Shaping a minibinder for a Burkholderiales oxidoreductase

A proline set within a helix, its ring offering a small nonpolar surface, is the most distinctive residue of this site on a Burkholderiales oxidoreductase.

Target sequence: MTTDGAMPRVRPMSHARTPTTARRAAPAGPLPRTIVTGASSGIGRSLALELARCGVPVLAVARQAEPLQALADAHGLIEPWVADLSRIEEIDGLAAQWLLRYPDIGALVNNAGIQNDLRVDDADYRAQDMRAEVEINLLAPMVLTRVLLPHLQAQQRAWVVNVGSVLGSCPKRTAAVYSATKAGLDLFTQALRVQMHGSPVRVVHAVMPLVDTPMTRGRGRGKIPSDVAAQALVRGLMAGHTDIRIGKARAAWHLQRWAPGLLARLLRTA

Starting binder, 71 residues long: MRRRRRRESREEREEEREIYRELIRHYRRREREIKRAIRRTRSPRARRRYRRILRNIRRQIRYYRRKLRRL

The proline is the target's P150. All structures and binding outcomes here are computed, not measured. Substitutions are always in the binder, and each mutant is built from and compared with the template, the best design so far.

The starting binder has no reliable placement on the target, so L23, in its first helix, has no assignable partners. Does L23Y favour binding or disfavour it?

Prediction: It disfavours binding, and the template stays. The mutant has no reliable placement either, so contacts cannot explain the decline.

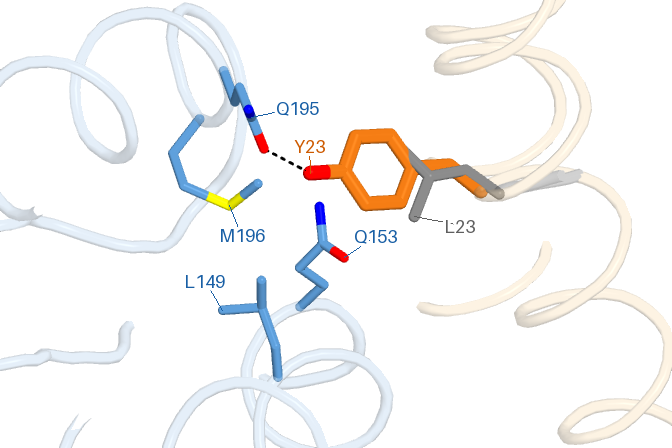
L23Y near target L149, Q153, Q195 and M196, with the old binder overlaid on the new pose, the old side chain gray, the new orange and target residues blue. Only one of the repeated predictions is pictured each time, with dashes for its possible hydrogen bonds; some don't hold up in repeat predictions, and the text doesn't count them.

R49, R52 and Q60, in the binder's second helix, likewise lack defined partners. The claim is that R49M/R52F/Q60R binds better than the template. Do you agree?

Prediction: Disagree; it binds worse and is dropped. Two new hydrophobic side chains and a relocated arginine leave the placement uncertain.

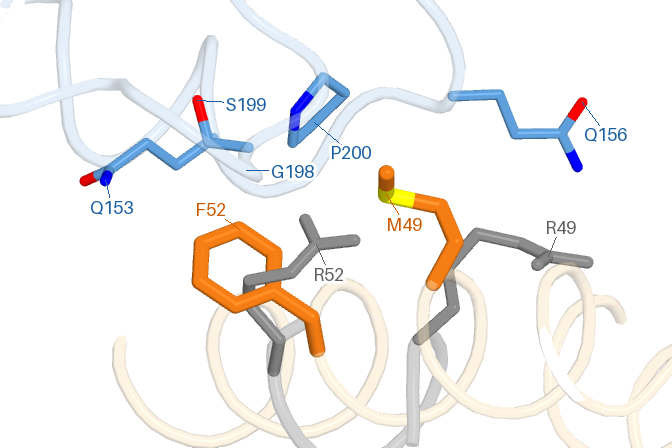
R52F and R49M with target Q153, Q156, G198, S199 and P200.

H26Q/Y64W changes one residue in each helix, neither with established contacts. What is its effect on affinity?

Prediction: Affinity increases, and this mutant becomes the template. The binder now takes a definite position, with Q26 hydrogen bonding to the backbone of target L100 and W64 lying against target D92, A96 and V147. The broad indole may anchor the binder by spanning two target helices, but the substitutions arrive together, so neither earns sole credit.

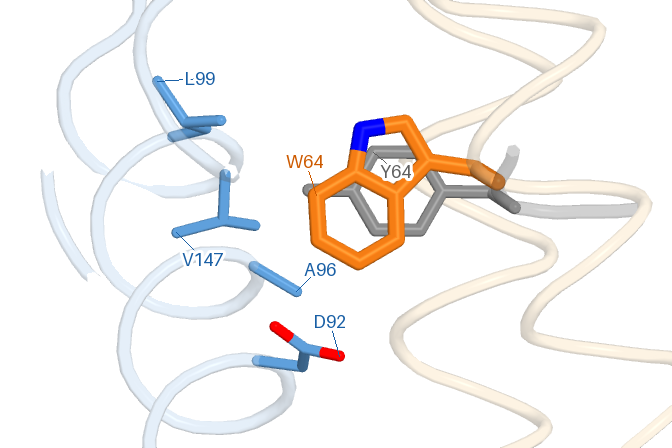
Y64W with target D92, A96, L99 and V147.

In the first helix, I19 rests on target A96 and Q97, and Y20 on target G93 and A96. In the second, R52 grazes target G198 and P200. In which direction does I19L/Y20K/R52V push binding?

Prediction: Downward, so the template stands. L19 keeps the same partners, but K20 and V52 have no lasting ones. Losing the ring that covers the small glycine and alanine is a plausible cause, even though binder L23 and Y27 gain contacts with target L100 and H151, respectively.

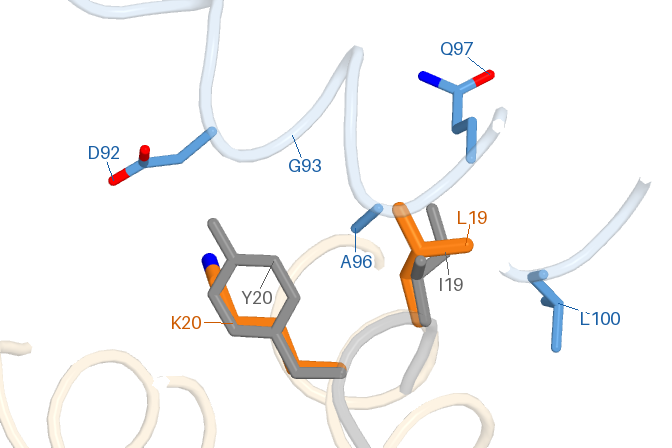
I19L and Y20K with target D92, G93, A96, Q97 and L100.

N56, in the second helix, sits against target Q153 and A154 and hydrogen bonds to the Q153 backbone. Is binding worse or better with N56G?

Prediction: Neither; it is about the same, and N56 stays. Glycine only brushes target P150, while binder L23 reaches target L100 and binder Y27 bonds to target H151. Those gains may offset the loss, or the asparagine may contribute little.

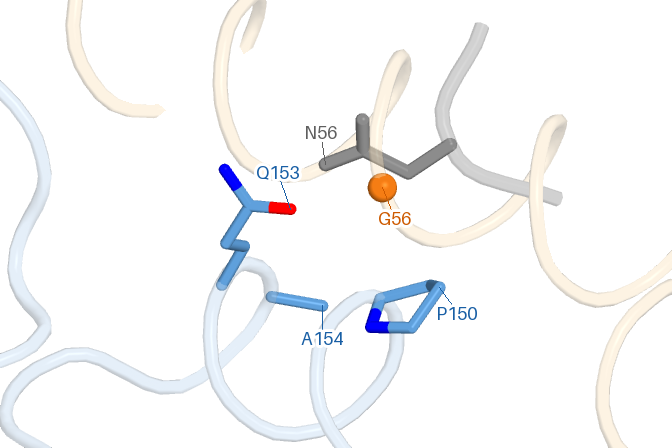
N56G with target P150, Q153 and A154.

The template's Y27 skims target L99 and H151 from the first helix, while its W64 covers target D92, A96 and V147. How does Y27Q/W64A alter recognition of the target?

Prediction: Recognition worsens greatly, and the mutant is discarded. It has no dependable pose. Alanine probably cannot fill the space the indole leaves, although losing the tyrosine may also matter.

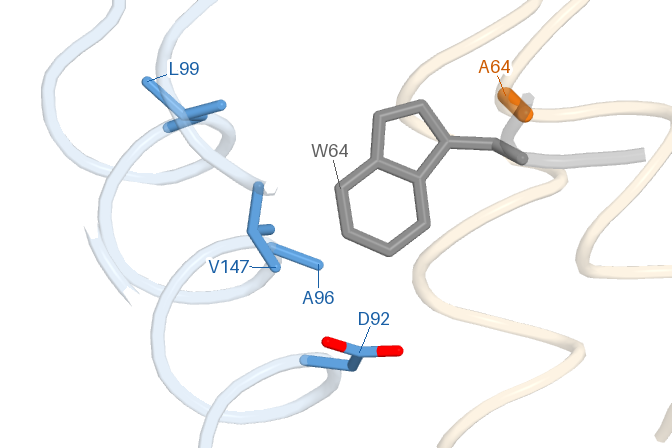
W64A with target D92, A96, L99 and V147.

Along the first helix, I19 meets target A96 and Q97, and E22 leans on target L100. Does I19G/E22W favour binding or disfavour it?

Prediction: It strongly disfavours binding, and the template is kept. The binder no longer settles convincingly. Glycine removes packing and may loosen the helix, while tryptophan may crowd target L100; either could be responsible.

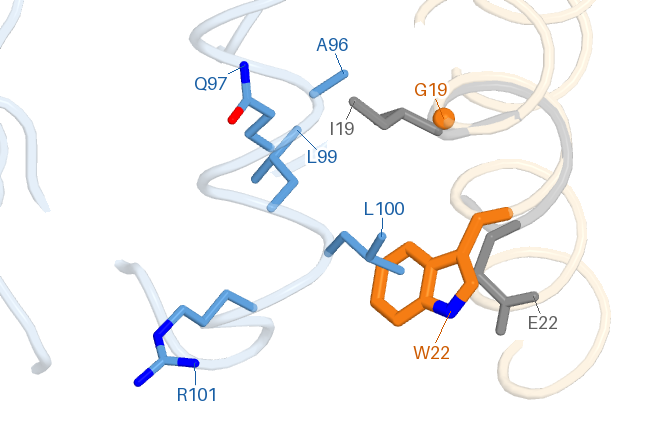
I19G/E22W overlaid on the earlier pose, with target A96, Q97, L99, L100 and R101.

Also in the first helix, E16 just reaches target G93, and Q26 bonds to the backbone of target L100. The claim is that E16L/Q26E binds better than the template. Do you agree?

Prediction: Disagree; it is about equal and is not adopted. Binder L16 and L23 gain packing against target G93 and L100, respectively. E26 only grazes L100, as a charged carboxylate cannot donate the amide's hydrogen bond. Gains and loss may cancel.

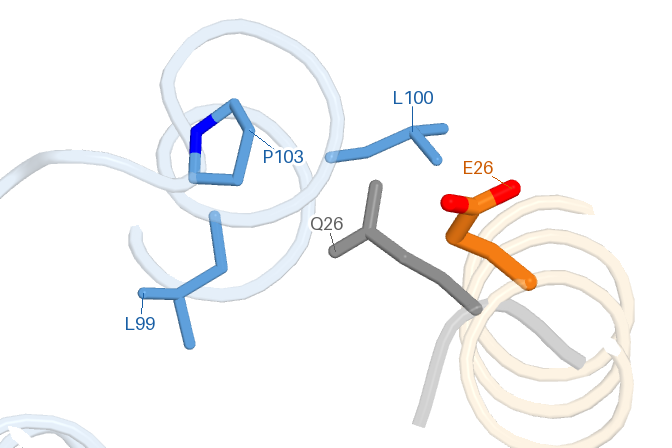
Q26E with target L99, L100 and P103.

The binder's L23 nestles against target A96 and L99. What does L23I do to affinity?

Prediction: Affinity decreases sharply, so leucine stays. The mutant has no trustworthy placement. Isoleucine is the same size but branches closer to the backbone, which suggests that shape matters here beyond hydrophobicity.

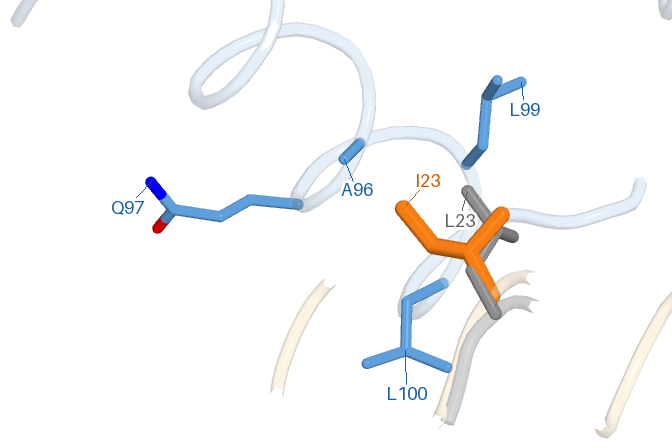
L23I overlaid on the earlier pose, with target A96, Q97, L99 and L100.

K67, late in the second helix, touches target D92 and forms a salt bridge with it, close to target R146. In which direction does K67H push binding?

Prediction: Upward, giving a new template. H67 lies against D92 and hydrogen bonds to it. Being mostly neutral, histidine probably satisfies the aspartate without repelling R146. Elsewhere, binder L23 and R52 gain packing with target L100 and P200, and binder Y27 bonds to target H151.

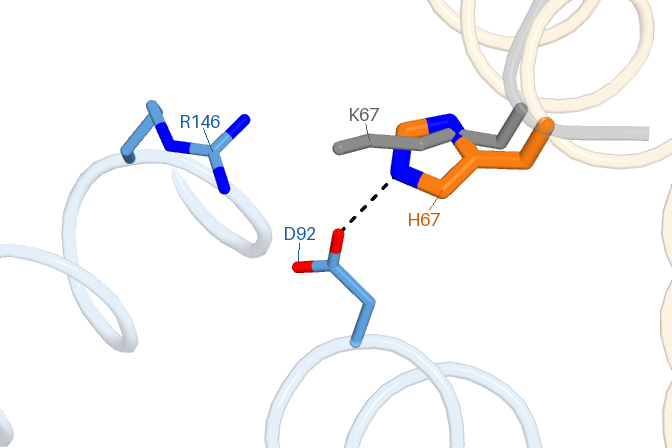
K67H with target D92 and R146.

E12, in the first helix, has no lasting target contact. Binder R52 now bonds to the backbone of target Q153 and rests on P200, while binder Q60 meets target P150 and H151. Is binding worse or better with E12R/R52N/Q60A?

Prediction: Much better, and all three substitutions enter the template. Neither R12 nor N52 holds a target contact, and A60 sits on P150. The binder shifts, its Q26 switching from the backbone of target L100 to that of L99. A small residue facing the proline may allow a snugger fit, though no mutant tests it alone.

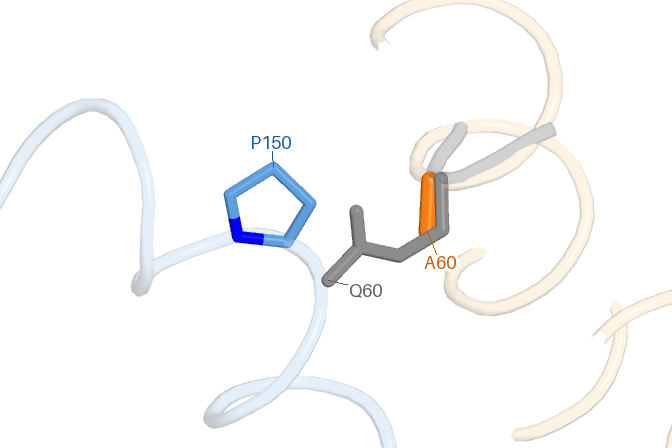
Q60A with target P150, the old binder overlaid on the new pose.

L23 now fits against target A96, L99 and L100, while R29 and I34, farther along the same binder helix, have no steady partners. How does L23F/R29W/I34F alter recognition?

Prediction: Recognition becomes far worse, and the template holds. No clear pose survives. Phenylalanine may be too bulky for the leucine's niche, although the other two aromatics could contribute.

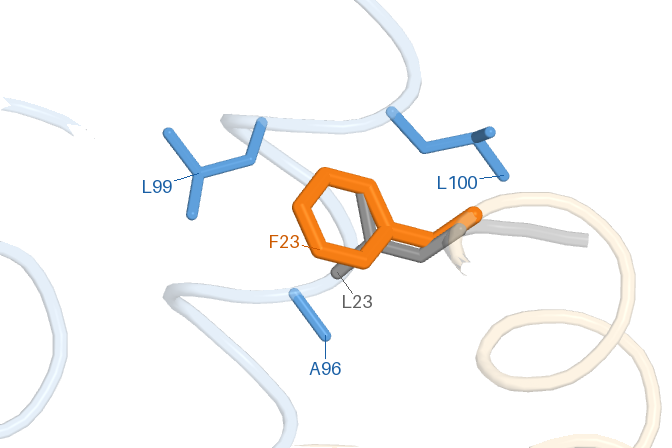
L23F overlaid on the earlier pose, with target A96, L99 and L100.

Beside that same L23 contact, binder Q26 bonds to the backbone of target L99 and touches L100 and P103. In the second helix, Y63 hydrogen bonds to target D92 and R146 and covers V147 and P150. Does L23F/Q26K/Y63Q favour binding or disfavour it?

Prediction: It heavily disfavours binding and is set aside. The placement is again uncertain. Suspicion falls on L23F, shared with the previous mutant, but losing the amide at 26 or the ring at 63 could also be costly.

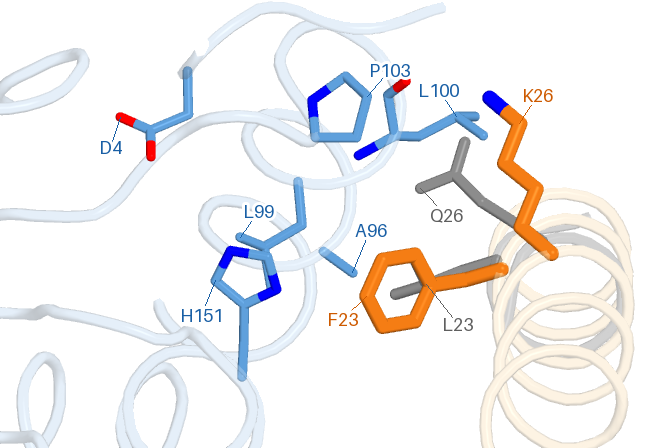
L23F and Q26K with target D4, A96, L99, L100, P103 and H151.

Y63F removes only the hydroxyl through which the binder's tyrosine bonds to target D92 and R146. The claim is that this mutant binds better than the template. Do you agree?

Prediction: Agree; it binds better and becomes the template. F63 presses against target R146, V147 and P150. The ring seems to be what counts, and the hydrogen bonds may not have repaid the cost of stripping water from the hydroxyl.

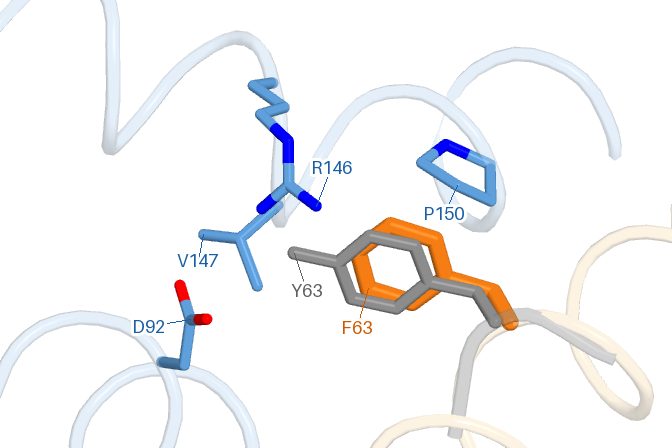
Y63F with target D92, R146, V147 and P150.

R3, at the start of the binder's first helix, has no persistent target contact. What effect does R3Y have on affinity?

Prediction: None that is discernible, and R3 stays. Tyrosine finds no partner either, presumably because the position is too far from the interface.

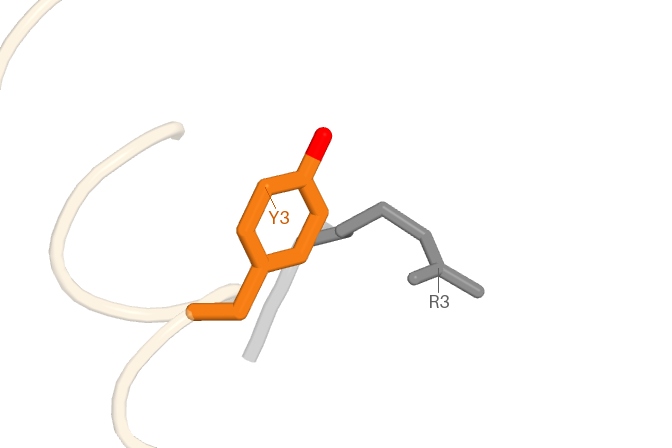
R3Y, with no target residue close enough to draw.

The binder's I19 still rests on target A96 and Q97. In which direction does I19T push binding?

Prediction: Nowhere; it stays about level, and I19 is retained. Threonine touches the same residues, so its similar branching may be enough despite its polarity.

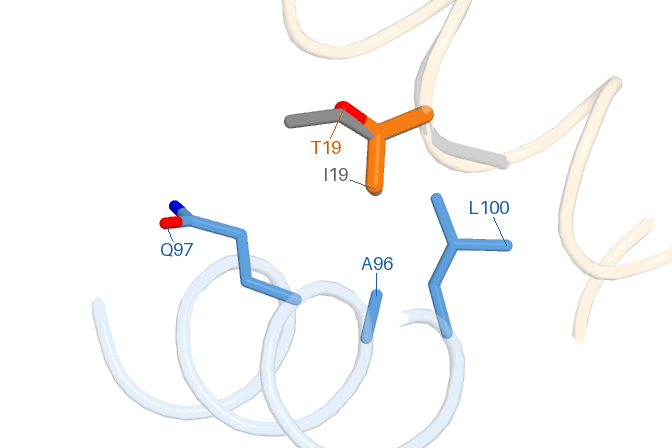
I19T with target A96, Q97 and L100.

The best design overall carries E12R/H26Q/R52N/Q60A/Y63F/Y64W/K67H. It has a confidently modelled interface and is predicted to bind far better than the start.

Final sequence: MRRRRRRESRERREEEREIYRELIRQYRRREREIKRAIRRTRSPRARRRYRNILRNIRRAIRFWRRHLRRL

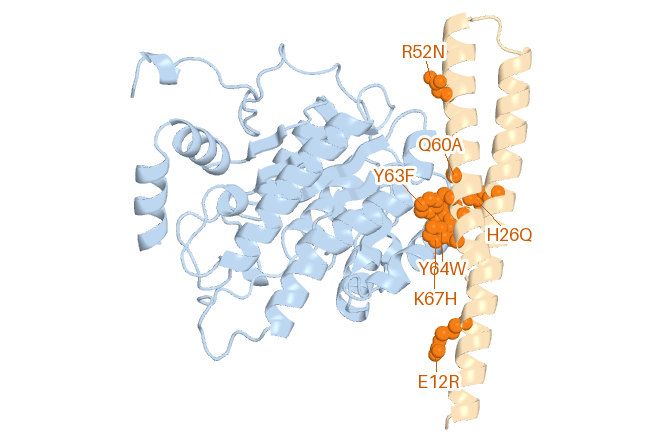
The whole final complex, with the target pale blue, the binder pale orange and side chains that differ from the start as orange spheres.

The predictions favour two binder helices with nonpolar packing bordered by hydrogen bonds. On the first, they favour leucine at 23 against target A96, L99 and L100, and probably a ring at 20 over target G93 and A96. Position 19 accepts isoleucine or threonine, and binder E22 flanks target L100. Binder Q26, Y27 and R30 bond to the target's L99 backbone, H151 and A154 backbone, respectively.

On the second helix, the favoured set is a small alanine at 60 facing target P150, phenylalanine at 63 over target R146, V147 and P150, tryptophan at 64 across target D92, A96 and V147, and histidine at 67 bonding to D92. Binder N56 bonds to the backbone of target Q153 but appears dispensable.

The predictions argue against isoleucine or aromatics at 23, tyrosine at 63, and lysine at 67 near target R146. Less certainly, since these were tried only alongside other substitutions, they also discourage stripping the rings from 20, 63 or 64, and pairing glycine at 19 with tryptophan at 22.